The surface this nanobody covered on the B12-binding domain of human methionine synthase consisted mainly of a largely hydrophobic helix face and the edge of a neighbouring strand. All structures and binding effects described here were computed, and none was measured.

Target sequence: QGTIVLATVKGDVHDIGKNIVGVVLGCNNFRVIDLGVMTPCDKILKAALDHKADIIGLSGLITPSLDEMIFVAKEMERLAIRIPLLIGGATTSKTHTAVKIAPRYSAPVIHVLDASKSVVVCSQLLDENLKDEYFE

Starting nanobody: EVQLVESGGGLVQPGGSLRLSCAASGFTFSGGAMSWVRQAPGKGLEWVATIGGSGDESDYVDSVKGRFTISRDNAKKSLYLQMNSLRAEDTAVYYCARADGNRYGKIYRGQGTLVTVSS

Co-folded model of the target and the binder:
């Protein structure tokens, strides 16, 4: 199916949404690399490159996690990484994703409110990522 | 070695209730989230519910919200699923499950307990 790296960002220990996504995707034959909580940006990106991740999923529940998600997106853009991002967690929003994260990153950034719908989102991103690869 | 043993399944009429239990051993139970997944006859695995390590947070697949309650007792290393207002579509083998954050792509589950909802 595809390889997904999941992490709760640096400074955040809340992982229930990430765990749900991991279980849902694992039940649907995605290969899930779960890095756990309080994962710094460099560790996330190294794992994504080492495992040839097709998607990176970031989660967080507190306001500083939103800032860390922005930092991760900026670092991915700086390093010319074009892996789609999923953004989740109770404090994230479609508006925050669109205003704060997506302008800093040239590949798809999708907000996922409902972890049970992650299969559909990930399947669509894999299709779009393959298509967008030929645009880049 | 991780062991998860489910129990409490059975035959129940639509609208009835069951309480599933899962006994855990071989790992630090309180250190992470636990889930229930199910497999209906001839179908793949479906996520049902997840509860965080402390028990403070939980979430459910939409089809069971308001009817099922996940809970845990960390002192007894046990996970529970209270199922109310059961429907025929809830018929499945139910597994308690744990994703191991130290093992990539690994989901541990037991042998399952059968729930049949039928007149």
């Amino acid at each position: 199916q595809g390889t997904i790296v999941l992490a709760t960002v640096k400074g955040d220990v809340h992982d229930i949404g990430k765990n749900i996504v991991g279980v849902v995707l694992g039940c649907n034959n995605f290969r899930v690399i779960d890095l756990g909580v309080m994962t710094p940006c460099d560790k996330i990106l190294k794992a994504a490159l080492d495992h040839k991740a097709d998607i990176i999923g970031l989660s967080g529940l507190i306001t500083p996690s939103l800032d860390e998600m922005i930092f991760v997106a900026k670092e991915m853009e700086r390093l010319a990484i074009r892996i789609p991002l999923l953004i989740g967690g109770a404090t994230t929003s479609k508006t925050h994703t669109a205003v704060k994260i997506a302008p800093r990153y040239s590949a798809p950034v999708i907000h996922v409110l409902d972890a049970s719908k992650s299969v559909v989102v990930c399947s669509q991103l894999l299709d779009e990522n393959l298509k967008d690869e030929y645009f880049e | 070695e991780v062991q998860l043993v489910e129990s409490g399944g059975g035959l129940v009429q639509p609208g009835g209730s069951l309480r599933l239990s899962c006994a855990a051993s071989g790992f630090t139970f309180s250190g992470g989230a636990m889930s229930w997944v199910r497999q209906a006859p001839g179908k793949g695995l479906e996520w049902v519910a997840t509860i965080g390590g402390s028990g403070d947070e939980s979430d459910y697949v939409d089809s069971v919200k308001g009817r099922f309650t996940i809970s845990r007792d960390n002192a007894k290393k046990s996970l529970y699923l209270q199922m109310n207002s059961l429907r025929a579509e809830d018929t499945a083998v139910y597994y308690c499950a744990r994703a191991d954050g130290n093992r990539y792509g690994k989901i541990y589950r037991g042998q399952g307990t059968l729930v049949t909802v039928s007149s």

Numbering runs sequentially along each chain, without an antibody scheme. Initially, the binder's framework and all three CDRs lay against the target helix from Ile16 to Cys27. CDR3 also reached the strand, where binder Gly105 made a backbone hydrogen bond with target Val32.

## Variant 1: A99L, K106R

The CDR3 replacements A99L and K106R were predicted to improve binding. Ala99 had only grazed target Asn19, whereas leucine packed against the target's Gly22, Val23 and Asp34 in a shifted pose. Position 106 made no steady contact before or after, so filling the space between helix and strand was the likelier source of the gain. Both replacements entered the working design.

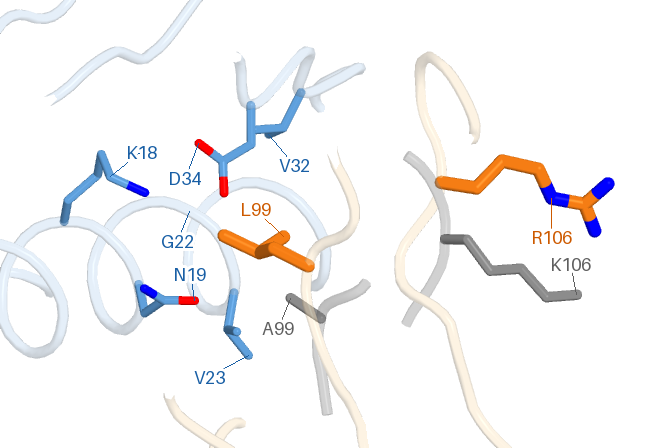
A99L and K106R near target Asn19, Gly22, Val23 and Asp34, with old side chains gray, new ones orange and target residues blue. Each close-up shows one of several predicted models, with close polar atoms joined by dashes; the text counts only contacts that most of the models share.

## Variant 2: S54R, L99Q

With S54R and L99Q, predicted affinity fell. Gln99 hydrogen-bonded to target Asp34 and the Val23 backbone, but the pose moved and binder Gly105 lost its bond to the strand. Position 54 in CDR2 stayed out of steady contact. The polar bonds probably did not repay the loss of leucine's packing.

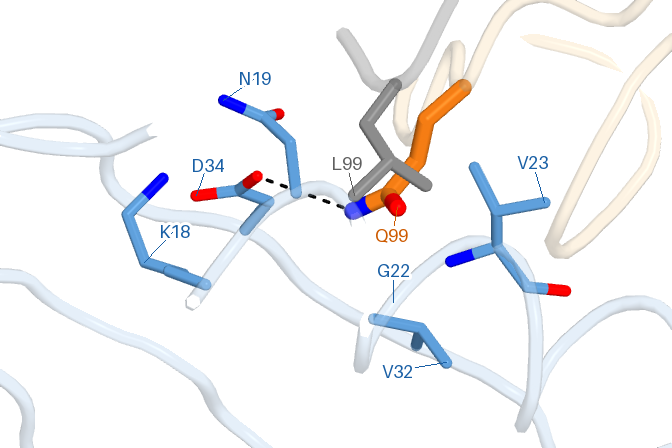
L99Q beside target Gly22, Val23 and Asp34.

## Variant 3: G32Y, S54R

G32Y in CDR1 with S54R gave a slightly poorer predicted binder. Neither position engaged the target steadily, before or after. The pose shifted, gaining backbone bonds to target Asp34 while losing some helix packing, so any effect was presumably indirect.

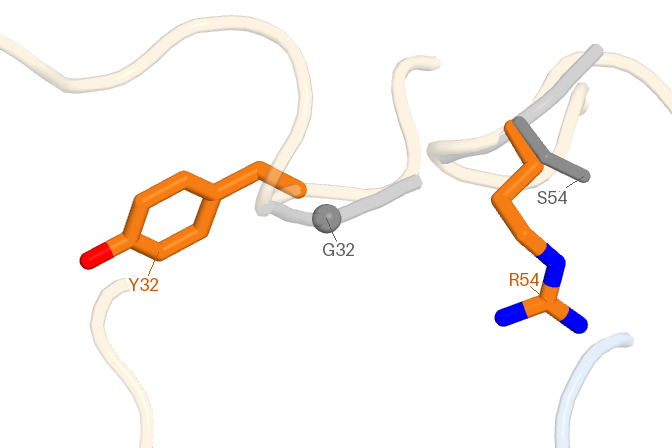
G32Y and S54R, with the old binder laid onto the new pose and no target residue near enough to draw.

## Variant 4: L99K, Y104N

L99K with Y104N was predicted to be deleterious. Lys99 formed a salt bridge with target Asp34 and a hydrogen bond to Asn19, but target Val23 lost its packing with binder positions 47, 99 and 107. Asn104 traded tyrosine's contacts with target Ile33 and His51 for a backbone bond to Arg31. Pairing charges apparently could not compensate for the lost nonpolar contacts.

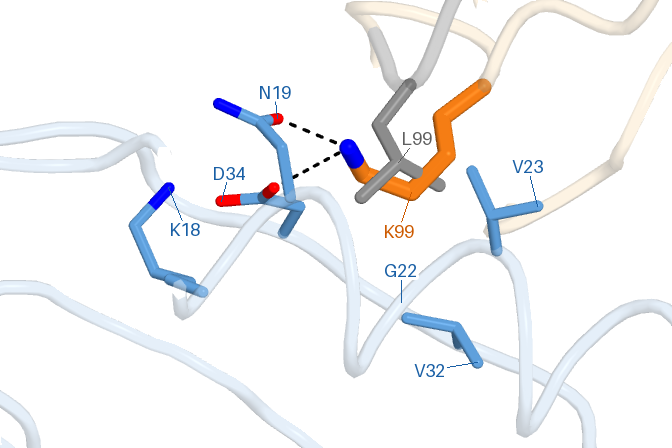
L99K among target Asn19, Val23 and Asp34.

## Variant 5: S54T, L99I, G101Y

Together, S54T, L99I and G101Y were predicted to impair binding. Ile99 stayed on the helix but no longer reached target Asp34. Tyr101, replacing a glycine that scarcely met the target, hydrogen-bonded to its Asp15, Lys18 and Asn19, while binder Thr54 remained unengaged. The pose shifted and binder Ser35, Val37 and Trp47 lost helix contacts, which may have outweighed the new bonds.

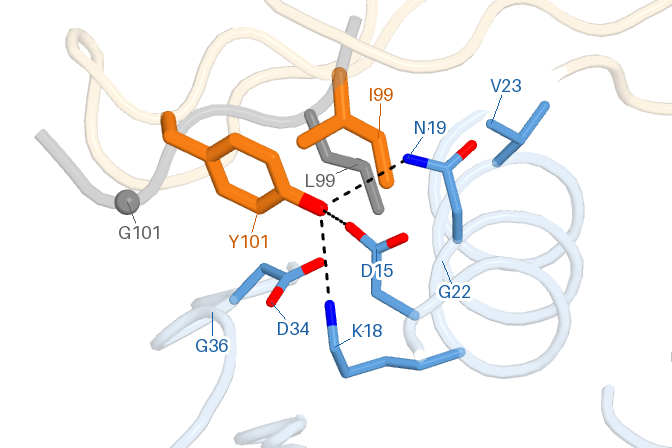
L99I and G101Y with target Asp15, Lys18, Asn19, Val23 and Asp34.

## Variant 6: E57R, L99A, Y104N

Predicted affinity dropped with E57R, L99A and Y104N. Arg57 lay against target Ile16 as glutamate had. Ala99 gave up target Gly22 and Asp34, and Asn104 only brushed the strand that tyrosine had packed against. This fitted a benefit from leucine at 99, although the reversal was not tested alone.

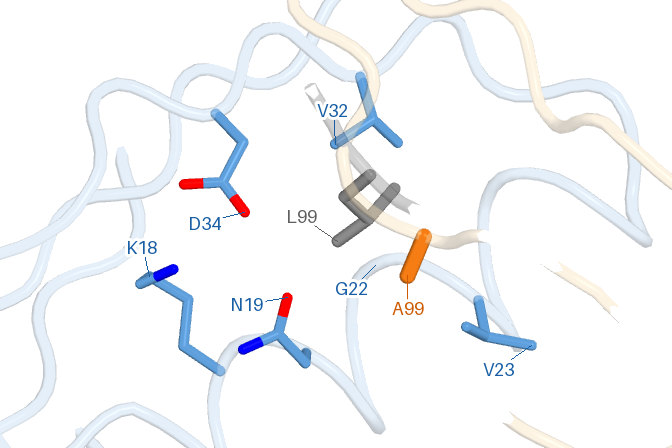
L99A facing target Asn19, Gly22, Val23 and Asp34.

## Variant 7: D59K, Y104M

D59K with Y104M was predicted to be neutral, and neither was kept. Lys59 retained aspartate's contact with target Ile20 and added Ile16. Met104 lost tyrosine's packing, but binder Arg103 settled against target Ile33 and Leu35, perhaps standing in for the ring.

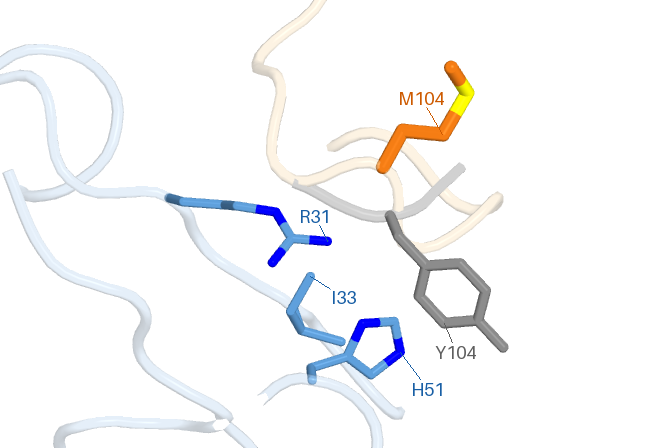
Y104M near target Arg31, Ile33 and His51.

## Variant 8: L99Y, G101Y

L99Y and G101Y produced a far poorer predicted binder. No reliable pose emerged, so there were no new contacts to interpret. Two aromatic rings may simply have been too bulky where leucine and glycine had sat beside target Asp34.

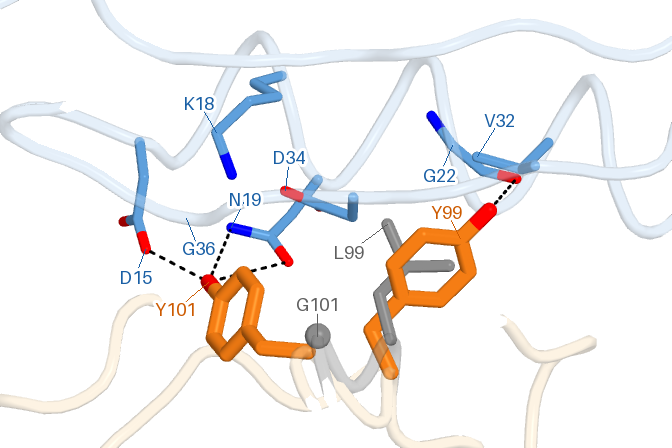
L99Y and G101Y with target Asn19, Gly22, Val32 and Asp34.

## Variant 9: L99K, Y104G

Pairing L99K with Y104G was predicted to impair binding. Lysine again bridged to target Asp34 at the expense of packing against Val23. Gly104 lost tyrosine's contacts, and binder Gly105 lost its bond to target Val32. Both lysine variants also removed Tyr104, so lysine's own cost remained uncertain.

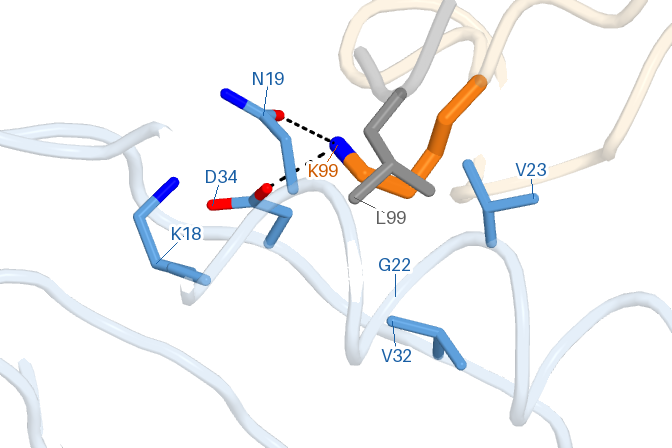
L99K next to target Asn19, Gly22, Val23 and Asp34.

## Variant 10: D100S, I107L

Predicted affinity rose with D100S and I107L, and both joined the working design. Position 100 had no steady contact either way, and Leu107 kept target Val23 while releasing Gly26. Nearby, however, binder Gly101 and Asn102 formed backbone bonds with target Asp34, and binder Leu99 reached target Val32. Removing a negative charge near Asp34 plausibly let the loop settle along the strand, although binder Tyr104 lost its packing with target His51.

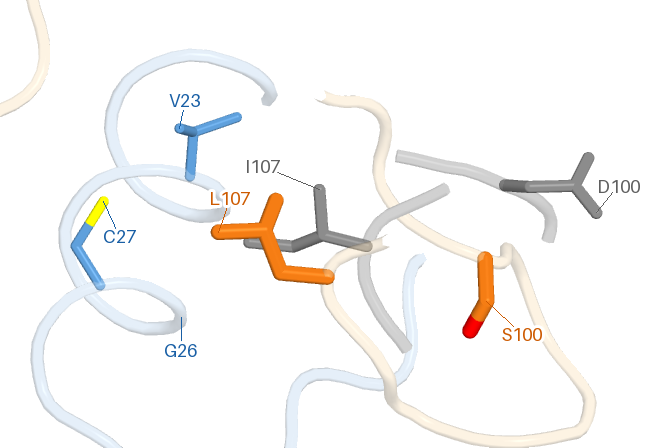
D100S and I107L, with target Val23, Gly26 and Cys27.

## Variant 11: T50L, G105W

T50L with G105W was predicted to be strongly deleterious. Leu50 added target Asn19 to threonine's contacts, and Trp105 packed against target Ile33 and Asp34 where glycine had only skimmed the strand. Meanwhile binder Leu99 lost its strand contacts and Gly101 its backbone bond. The added bulk seemed to displace more useful interactions.

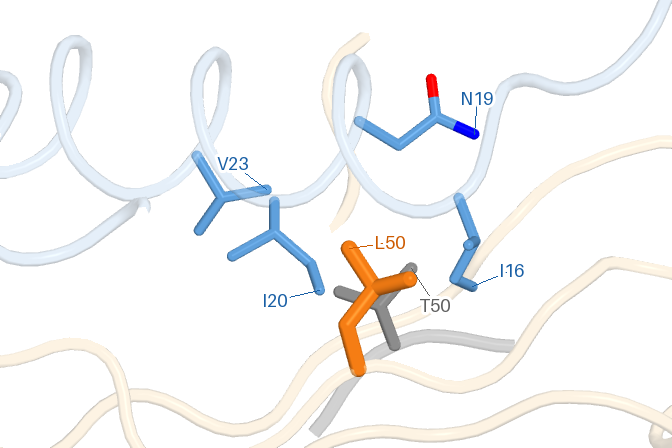
T50L against target Ile16, Asn19 and Ile20.

## Variant 12: S58I, G101H

S58I and G101H made a poorer predicted binder. Position 58 remained at the fringe of target Ile16. His101 lost glycine's backbone bond to target Asp34, and binder Leu99 and Asn102 also let go of that residue, suggesting that histidine disturbed the loop's fit.

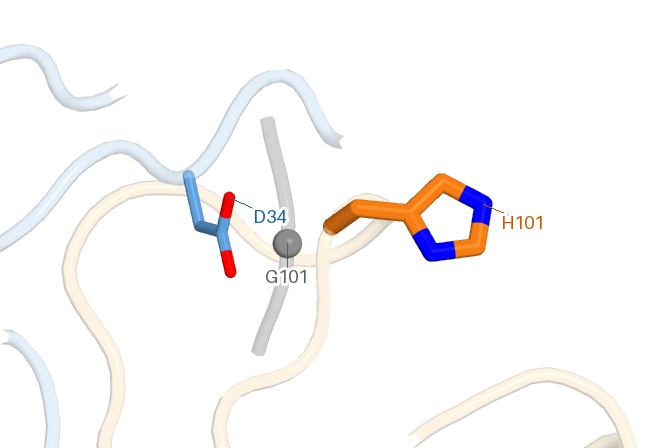
G101H beside target Asp34.

## Variant 13: Y104N, L107I

Y104N with L107I left predicted affinity about unchanged, and the working design stood. Asn104 made a backbone bond to target Arg31, which tyrosine had only grazed, and Ile107 held target Val23 as leucine had. This hinted that D100S had mattered more than I107L, unless asparagine masked a loss here.

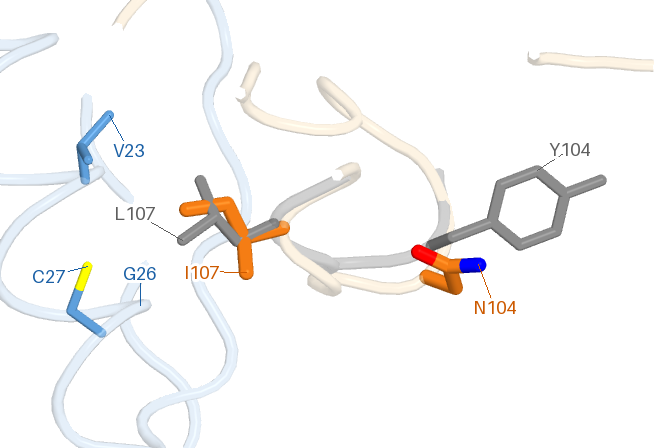
Y104N and L107I, with target Val23, Gly26 and Cys27.

## Variant 14: E57R, L107A

Predicted affinity fell sharply with E57R and L107A, and the binder could not be placed with confidence. Glu57 had rested on target Ile16 and Leu107 on target Val23. Alanine was probably too short to cover that valine, though the charge reversal at 57 could also have contributed.

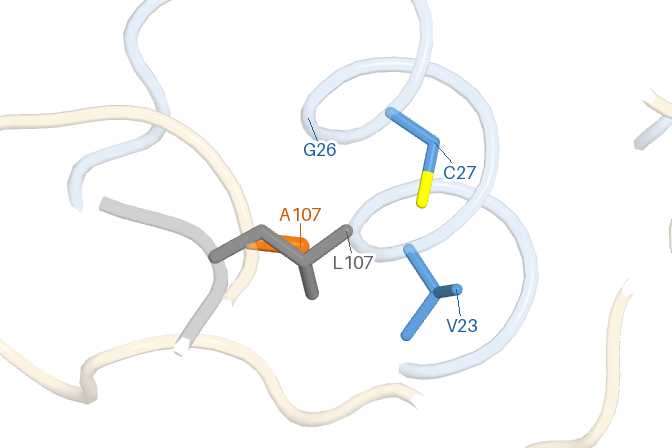
L107A near target Val23, Gly26 and Cys27.

## Variant 15: A33R, E57L, R106F

A33R, E57L and R106F were predicted to impair binding severely. Without a dependable pose, contacts could not explain the result. Binder Ala33 had sat against target Asn19, so crowding by arginine was one possibility, but the other replacements could not be excluded.

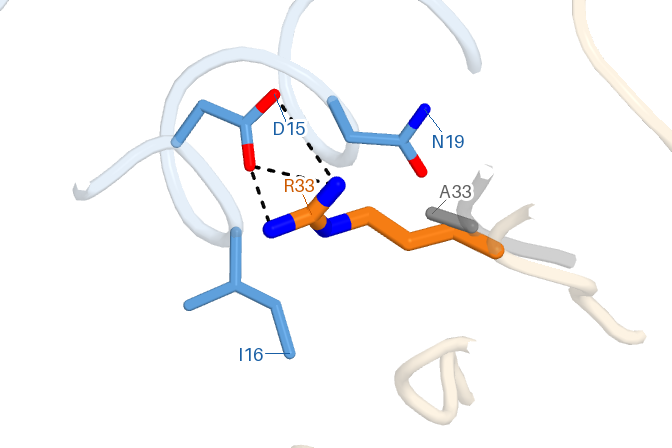
A33R with target Asp15, Ile16 and Asn19.

## Variant 16: G101N, R103M

G101N with R103M was predicted to be neutral and was not carried forward. Binder positions 101 and 102 lost their backbone bonds to target Asp34, but binder Ser100 formed one instead. Met103 made a backbone bond to target His51, which arginine had only brushed. The loop apparently found another way to pair with the strand.

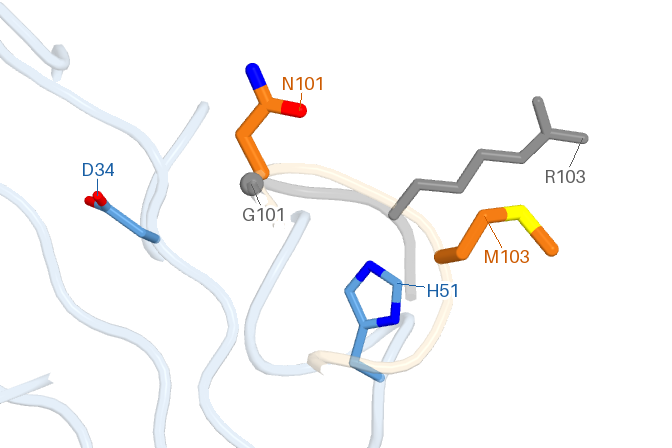
G101N and R103M near target Asp34 and His51.

## Variant 17: G101K, L107I

G101K with L107I gave a much poorer predicted binder. Ile107 still covered target Val23, but Lys101 made no steady contact, and the backbone bonds from binder positions 101 and 102 to target Asp34 disappeared. Since isoleucine had been tolerated at 107, lysine was the likelier cause.

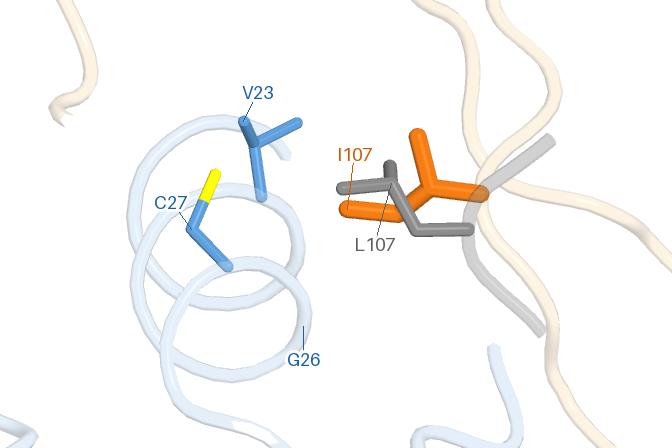
L107I beside target Val23, Gly26 and Cys27.

## Variant 18: G53S, N102D, Y104D

G53S, N102D and Y104D were predicted to be beneficial, and all were kept. Position 53 remained without steady contact. Asp102 lost asparagine's backbone bonds to target Asp34 and His51, while Asp104 gained one to target Arg31, where tyrosine had been loosely placed. Negative charge near that arginine may have helped, but the contacts did not clearly explain the gain.

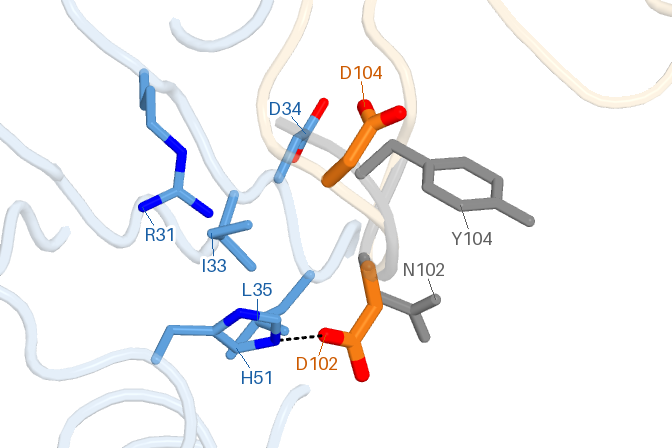
N102D and Y104D along target Arg31, Ile33, Asp34, Leu35 and His51.

## The final design and the target's preferences

Variant 18 was the best design overall, carrying G53S, A99L, D100S, N102D, Y104D, K106R and I107L. It was a far better predicted binder than the start, with an interface modelled at moderate confidence.

Final nanobody: EVQLVESGGGLVQPGGSLRLSCAASGFTFSGGAMSWVRQAPGKGLEWVATIGSSGDESDYVDSVKGRFTISRDNAKKSLYLQMNSLRAEDTAVYYCARLSGDRDGRLYRGQGTLVTVSS

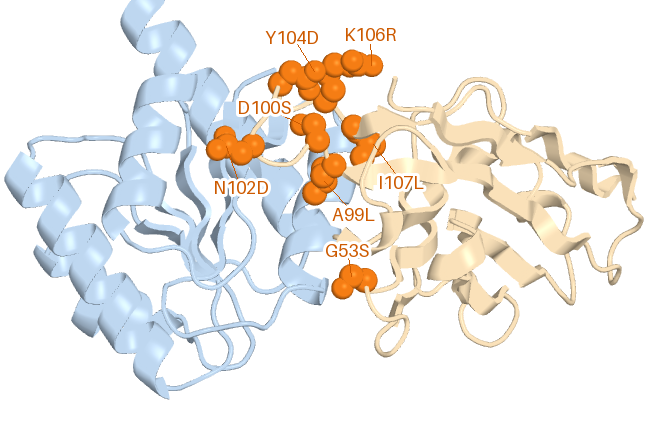
The whole final complex, with the target pale blue, the binder pale orange and side chains that differ from the start as orange spheres.

The predictions favored nonpolar cover for the target helix, especially Val23. Binder Trp47, Leu99 and Leu107 supplied it, flanked by binder Val37 and Leu45 on target Cys27 and the small binder Ala33 on target Asn19. Leucine appeared best suited to position 99, spanning helix and strand, while either leucine or isoleucine served at 107.

Along the target strand, the predictions favored backbone pairing, with binder Gly101 on target Asp34 and binder Gly105 on target Val32. Serine at 100 and aspartate at 104 accompanied gains, and position 104 did not need an aromatic ring. Asparagine at 101 was tolerated when a neighbour took over the pairing.

Because replacements always came in groups, the cautions remain inferences. The predictions disfavored polar, charged or aromatic residues at binder position 99, alanine at 107, and large side chains at 33, 101, or 50 and 105 together. New salt bridges and side-chain hydrogen bonds generally did not pay when helix packing or strand pairing was lost with them.